# Fitting a helical minibinder to thioredoxin

How does a small protein grip a surface where greasy side chains lie among acidic groups and exposed backbone? Covering nonpolar atoms releases water and is usually favorable, but any polar group buried along with them needs a new partner. Our target, a thioredoxin from Actinomycetota, poses this problem to a 67-residue binder with two helices.

Target sequence: MAIDVTDATFQVEVLDRSNSVPVIVDLWAPWCEPCKTLGPILEKHCDATNGKVVLAKVNVDENPSISMAFQVQSIPAVFILKDGAVMDGFVGVKPDHAIKEIVEALIPLGEAALQPVAEVALEPEPVVINDDFDNELAGLLPQVKTDEVAKSRYLEILDIMGTEDPRTAGYRRKLTAQLF

Starting binder: GRRAELRAEFREVQREFEPVKRRMTRNYLRRLRRRGIEPTGEKLEALRRAEQREMFRMFWDMVKRNQ

Predicted structure:
């Protein structure tokens, strides 16, 4: 079903909704005659999915924030969103059969088991209790002066921990002291 | 006018986002390395989407504050 979306409703009706089903954003304006041809074609094929692909229609003359977010330079412009991000899009018109194929290809995205991208990409990994770096570094440290393999592994672990791990600076100082 | 102000605000958000994007990229790739996971096209696409999602969040927060 097609939804008229504004700057005020975009977060809920497009960004949030796209976490559940793919959302097609149709950027149009009253002066855009090709938009008037494309819109009904998009609506027909989205309606046929029974809610598995949602159409969001945006009048760019009335909604400058949405227009700016998509950096629209010409219309008609169509963007496909899933999980709060653009996955695909096109500018200009397409024939009915091409729109049908695009919409039908999106149906599985609403039906698939979703792995949250943010859960993998954005959440800092907790300081894990099964992180054995403290134990491994302690075991390696006595050997780093005389065993190049131990030294290389010690340095590798420091690189994995990174400067953001509060332990890294301390272990780097211990390495320097041991190599004396 | 109002559209020119919005363009300037959007570019400011883009500038503010650049260091965030670099940190997100660096941290994600480091986490994959720690887990022994190759940063394949699928994982890189997931990163791109997460970065865009965060940029959208920053932009819409700015829009709400300026309304």
């Amino acid at each position: 079903m097609a939804i008229d979306v504004t700057d005020a409703t975009f977060q809920v009706e497009v960004l949030d909704r796209s976490n559940s089903v793919p959302v097609i954003v149709d950027l149009w304006a009253p002066w855009c005659e090709p938009c008037k041809t494309l819109g009904p074609i998009l609506e027909k094929h989205c309606d046929a999915t029974n809610g598995k692909v949602v159409l969001a229609k945006v009048n760019v003359d009335e909604n400058p924030s949405i227009s700016m977010a998509f950096q629209v330079q010409s219309i008609p412009a169509v963007f496909i969103l899933k999980d709060g991000a653009v996955m695909d899009g096109f500018v200009g018109v397409k024939p009915d059969h091409a729109i049908k194929e695009i919409v039908e290809a999106l149906i599985p995205l609403g039906e698939a088991a979703l792995q949250p991208v943010a859960e993998v990409a954005l959440e800092p990994e907790p300081v894990v209790i099964n992180d054995d770096f403290d134990n491994e570094l302690a075991g390696l440290l006595p050997q780093v002066k005389t065993d190049e393999v131990a030294k290389s592994r010690y340095l590798e672990i420091l690189d994995i921990m990174g400067t953001e791990d509060p332990r890294t600076a301390g272990y780097r100082r211990k390495l320097t002291a041991q190599l004396f | 006018g109002r559209r020119a102000e919005l363009r300037a605000e959007f570019r400011e958000v883009q500038r503010e986002f650049e260091p965030v994007k670099r940190r997100m990229t660096r941290n994600y790739l480091r986490r994959l390395r720690r887990r022994g996971i190759e940063p394949t096209g699928e994982k890189l696409e997931a990163l791109r989407r997460a970065e865009q999602r965060e940029m959208f969040r920053m932009f819409w927060d700015m829009v709400k504050r300026n309304q």

All structures and outcomes here come from computation, and none from experiment. Each mutant is compared with its parent, the best design up to that point.

## 1. R31L

What happens when leucine replaces Arg31 in the binder's first helix?

Prediction: The mutant ranks far lower. Arginine hydrogen-bonds to the backbone of target Ala121, whereas leucine rests against target Val120 and the binder repositions. New contacts appear elsewhere, but apparently cannot make up for the lost bond.

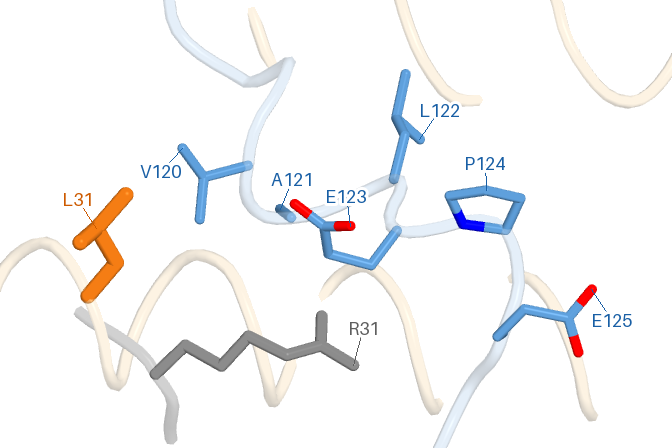
R31L beside target Val120 through Glu125, with the old side chain gray, the new one orange and target residues blue. Throughout, dashed lines are the polar contacts of just the one model drawn; the description keeps to bonds found in a majority of the models.

## 2. R30I

How does isoleucine fare one position earlier?

Prediction: It comes out behind. Binder Arg30 only grazes target Ile160 and Gly162. Isoleucine makes fuller contact with Ile160, but the binder also moves, so the local gain may cost it some overall fit.

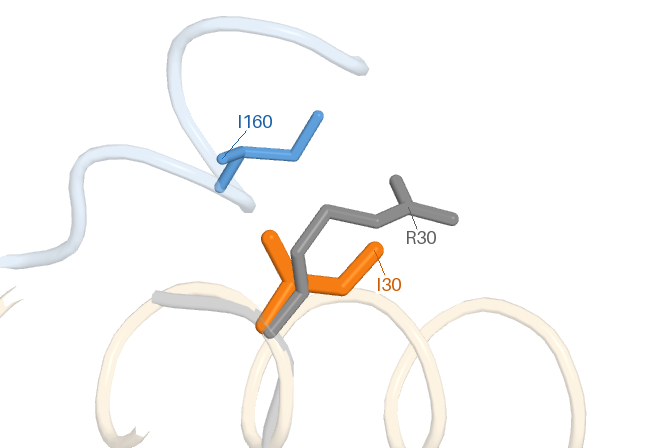
R30I near target Ile160, with the parent overlaid on the mutant's pose.

## 3. R48L

What does leucine do in place of Arg48, in the second helix?

Prediction: The mutation is predicted to be very damaging. Binder Arg48 donates a hydrogen bond to the backbone of Val86, in a target strand. Leucine's side chain cannot, and the mutant has no reliable placement, suggesting that this bond anchors the helix.

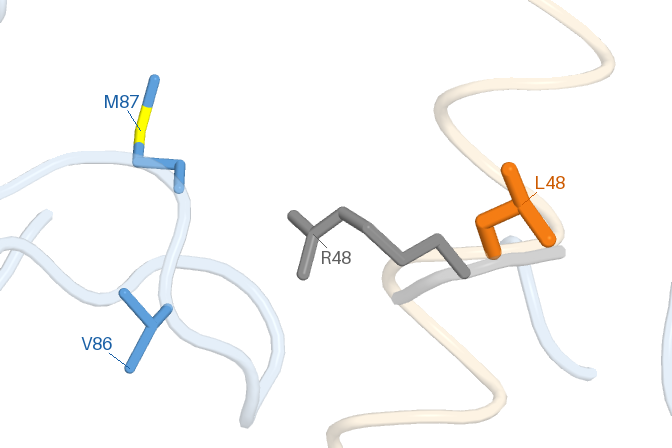
R48L overlaid on the parent's pose, near target Val86 and Met87.

## 4. F10H and Q52P

What if the first helix receives a histidine and the second a proline?

Prediction: The pair falls far behind. In the parent, binder Phe10 lies against target Met68 and Gln71, while binder Gln52 touches target Ala85 and Val86 and hydrogen-bonds to the latter's backbone. How the mutant docks is uncertain. Histidine is more polar than phenylalanine and proline disrupts helices, so either could be responsible.

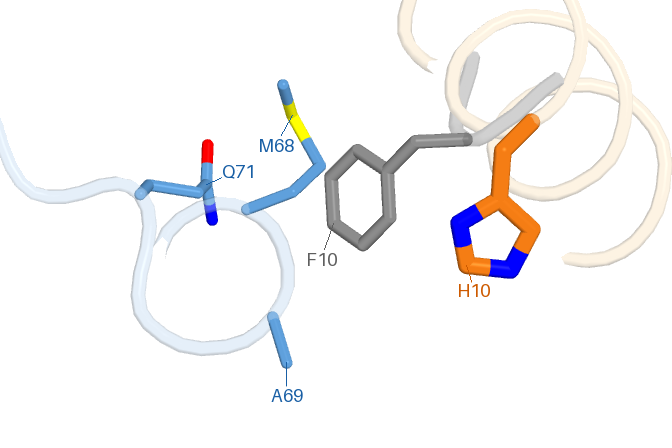
F10H overlaid on the parent's pose, near target Met68, Ala69 and Gln71.

## 5. W60F

How does a smaller aromatic ring serve at position 60 of the second helix?

Prediction: This mutant ranks higher and becomes the parent. Tryptophan contacts target Asp7, Phe10, Ser65 and Ile66. Phenylalanine keeps all but Asp7 and adds Ala69, so its compact, nonpolar ring seems better matched to this largely hydrophobic patch. Binder Phe56 also gains target Phe70, while binder Phe10 loses target Gln71.

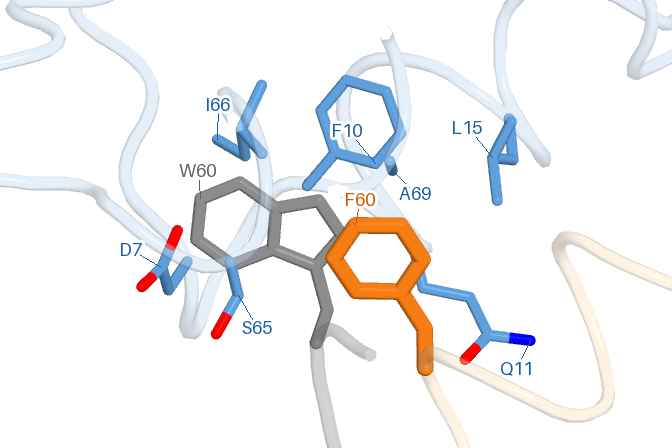
W60F among target Asp7, Phe10, Ser65, Ile66 and Ala69.

## 6. F60N

And what about asparagine at the same position?

Prediction: It ranks far below the new parent. The ring that meets target Phe10, Ile66 and Ala69 is gone, and no dependable binding arrangement emerges. A short polar amide probably covers these side chains poorly and is costly to remove from water.

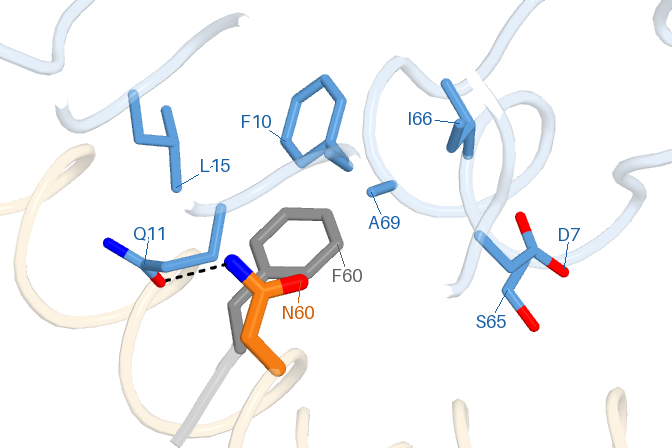
F60N with target Phe10, Ser65, Ile66 and Ala69.

## 7. R26L and D61Y

What follows from replacing one charged residue on each helix?

Prediction: Binding is expected to be weaker. Binder Arg26 forms a salt bridge with target Glu164, and binder Asp61 brushes target Gln11. Neither replacement keeps a consistent partner, and binder Leu6 loses target Ser65. The missing salt bridge is a plausible cause, though the two mutations are not tested apart.

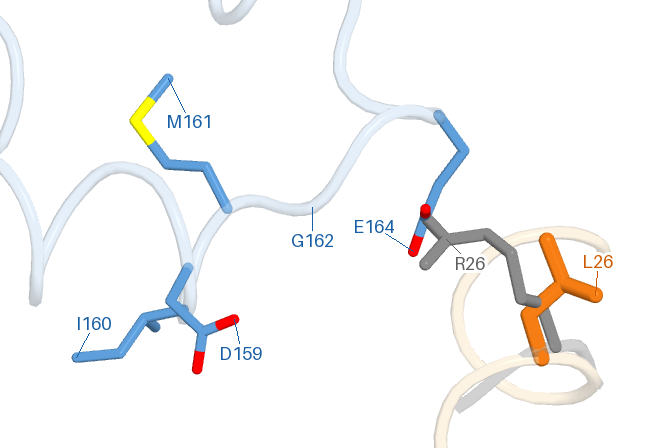
R26L near target Asp159 through Gly162 and Glu164.

## 8. Y28F

What is the effect of removing the hydroxyl from Tyr28 in the first helix?

Prediction: The mutant comes out behind. Tyrosine hydrogen-bonds to the backbone of target Leu122 and leans on Glu123 and Pro124. Phenylalanine holds none of these contacts. The binder moves, its Val20 and Met24 leaving target Val127 and its Arg35 leaving Leu122. The hydroxyl appears to keep this target loop aligned with the helix.

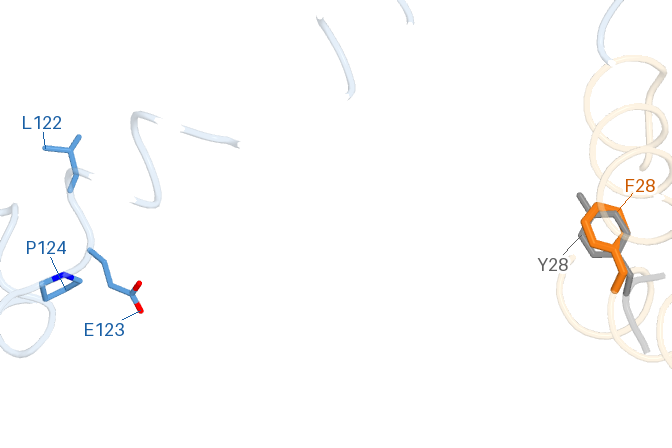
Y28F beside target Leu122, Glu123 and Pro124.

## 9. K43I

Suppose isoleucine replaces Lys43, early in the second helix: what then?

Prediction: The design ranks lower. Lysine skims target Leu122, and isoleucine merely skims Ala118. As the binder resettles, it gains contacts with target Val117 and Ala121, but loses the hydrogen bond from its Tyr28 and the first helix's contacts with target Val127. These losses, also seen with Y28F, may explain the result.

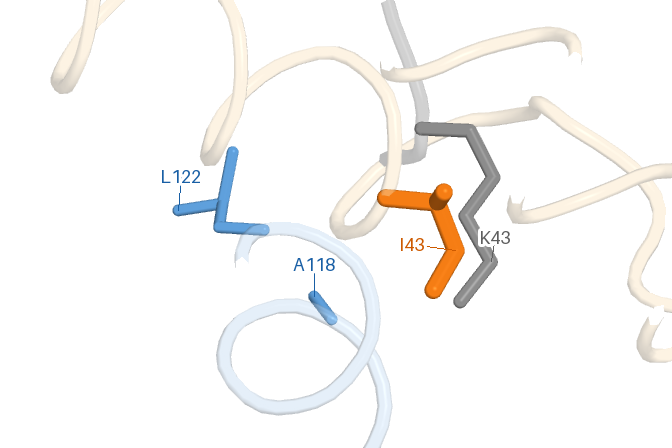
K43I near target Ala118 and Leu122.

## 10. N27L, A50I and Q52V

How do three branched, nonpolar side chains across the two helices perform?

Prediction: Together they are predicted to be highly damaging. Binder Asn27 and Gln52 hydrogen-bond to the target backbone at Ile160 and Val86, respectively, and binder Ala50 sits against target Pro124. The mutant cannot be placed with confidence. Lost bonds or crowding at position 50 could each contribute.

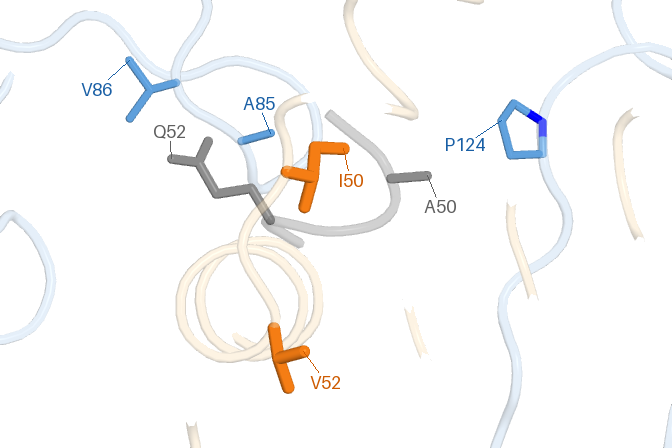
Q52V and A50I overlaid on the parent's pose, near target Ala85, Val86 and Pro124.

## 11. R26I and R53W

What if an arginine on each helix gives way to a hydrophobic residue?

Prediction: The mutant trails its parent by a wide margin. It forfeits the salt bridge from binder Arg26 to target Glu164, and replaces binder Arg53, which bonds to the backbone of target Asp83 and lies over Gly84. No convincing complex results. Bulky tryptophan may suit that loop poorly, but its share of the loss is unknown.

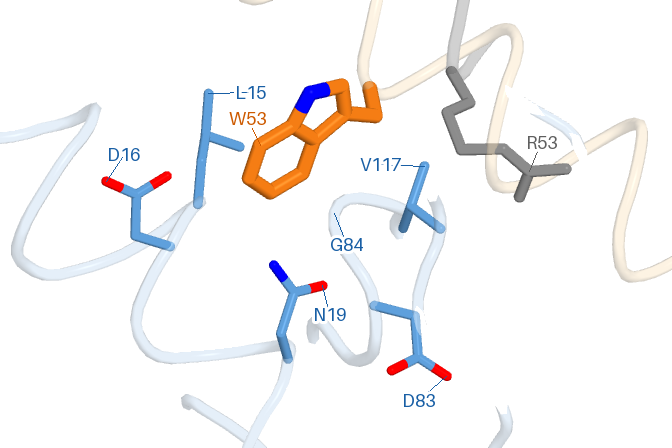
R53W with target Leu15, Asp16, Asp83 and Gly84.

## 12. R31A and F56L

What comes of shrinking one side chain on each helix?

Prediction: Much weaker binding is expected. In this parent, binder Arg31 bonds to the backbone of target Ala121 and Glu123, which alanine cannot do. Binder Phe56 spans target Leu15, Ala69, Phe70 and Val86, whereas leucine reaches only Leu15, and the binder changes position. Both losses may matter, and R31L has already suggested that position 31 is sensitive.

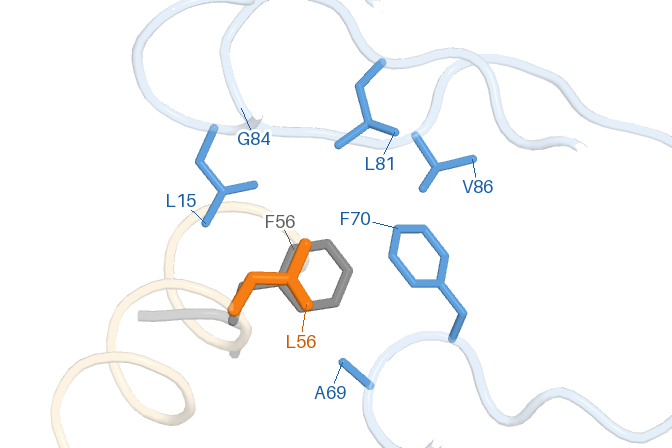
F56L among target Leu15, Ala69, Phe70 and Val86.

## 13. N27S, Q52F and F60A

How does the binder respond to a ring at position 52 and smaller residues at 27 and 60?

Prediction: It ranks far lower. The amides that bond to the target backbone at Ile160 and Val86 are replaced, and alanine is probably too small to cover target Phe10 and Ile66. With three mutations and no trustworthy docking geometry, we cannot single out a cause.

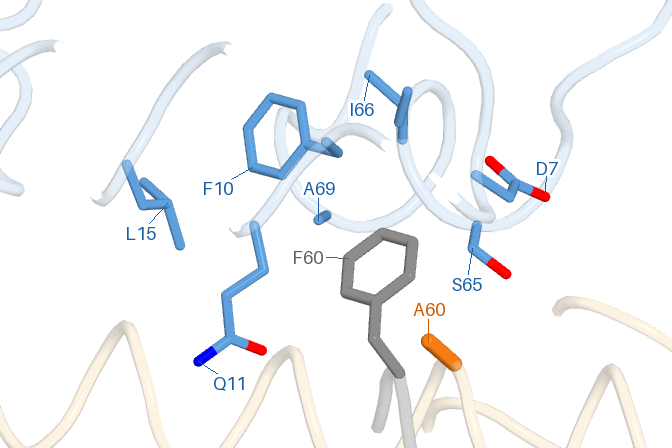
F60A with target Phe10, Ser65, Ile66 and Ala69.

## 14. V63Y

What does tyrosine offer in place of Val63, near the end of the second helix?

Prediction: The mutation is predicted to be damaging. Valine rests on target Ser65, while tyrosine reaches to Asp7 and Ala8 instead, and binder Phe59 loses target Met68. The larger side chain may disturb how the helix is seated.

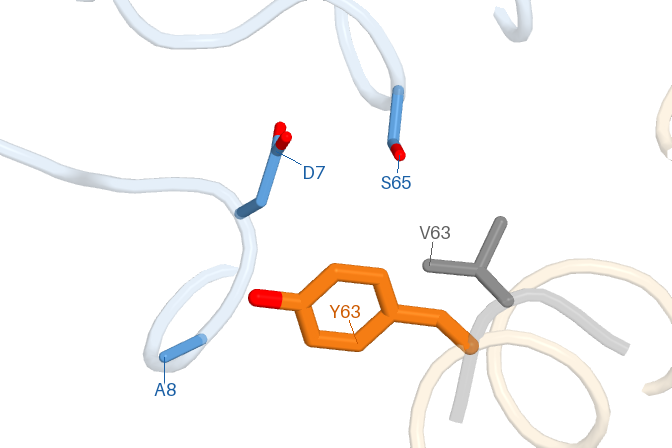
V63Y near target Asp7, Ala8 and Ser65.

## 15. R2P and E54V

What about proline at the start of the first helix, with valine in the second?

Prediction: This mutant comes out ahead and takes over as parent. Binder Glu54 hardly meets target Val127, but valine nestles against both Val127 and Ile129, a sensible nonpolar match. Binder Arg53 and Phe60 add contacts, although binder Val20 loses Val127. Position 2 has no lasting target contact in either form, yet proline can suit a helix's first turn, so either mutation may help.

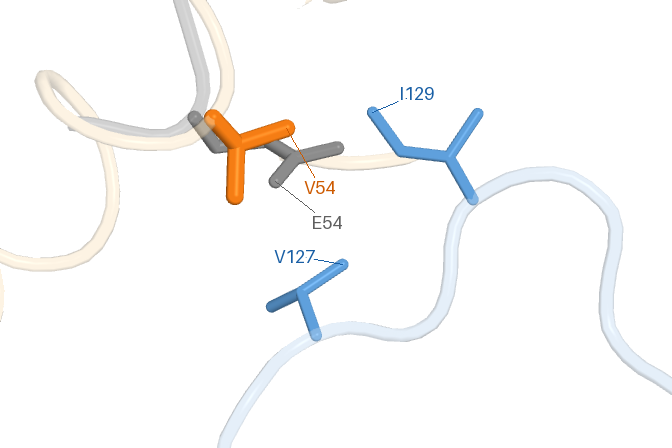
E54V beside target Val127 and Ile129.

## 16. L6A, N27A and E51Q

What results from two alanines in the first helix and a glutamine in the second?

Prediction: The combination is predicted to be advantageous, and all three mutations are kept. Binder Leu6 touches target Pro64, Ser65 and Met68, whereas alanine retains only Pro64. Binder Ala27 gives up the bond to target Ile160, and position 51 has no consistent partner before or after.

These local contacts do not explain the gain. Elsewhere, binder Arg3 acquires a salt bridge with target Asp61 and binder Phe10 reaches target Ala69, though some other contacts lapse. Alanine's preference for helices may also help, as may removing a negative charge near an acidic target.

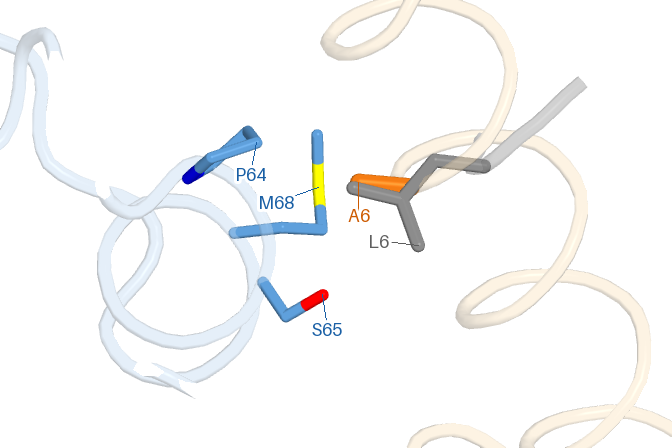
L6A near target Pro64, Ser65 and Met68.

## What this target wants

The best design combines W60F, R2P, E54V, L6A, N27A and E51Q. It ranks far above the starting binder, and its interface is predicted with confidence.

Final binder: GPRAEARAEFREVQREFEPVKRRMTRAYLRRLRRRGIEPTGEKLEALRRAQQRVMFRMFFDMVKRNQ

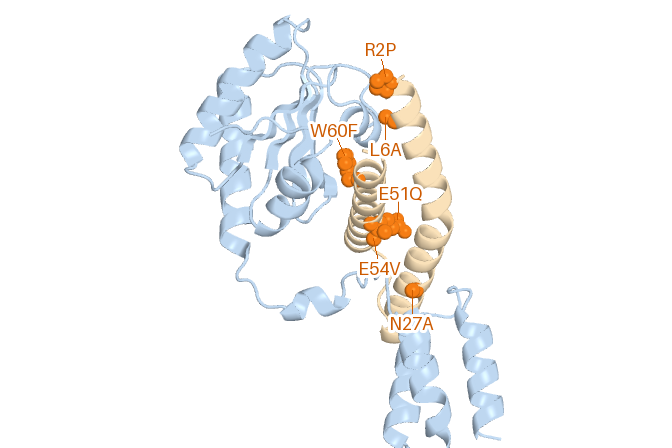
The final complex, with the target pale blue, the binder pale orange and side chains that differ from the start as orange spheres.

The predictions favor an aromatic core on the binder's second helix. Phe56 covers target Leu15, Ala69 and Val86, while Phe60 covers target Phe10, Ile66 and Ala69. At position 60, phenylalanine outranks both tryptophan and asparagine. Compact nonpolar residues suit the surroundings, with valine preferred to tyrosine at 63 and, less certainly, to glutamate at 54.

They also favor side chains that donate hydrogen bonds to exposed target backbone. Binder Tyr28 and Arg31 hold the target loop from Ala121 to Glu123, and binder Arg48 and Gln52 hold the strand at Val86, although Gln52 is only tested in combinations. The bond from binder Asn27 appears dispensable, at least alongside L6A and E51Q.

The changes to avoid, on these predictions, are swapping those anchoring donors for nonpolar groups, stripping rings from the core, and adding hydrophobic contacts at the edge that displace the binder.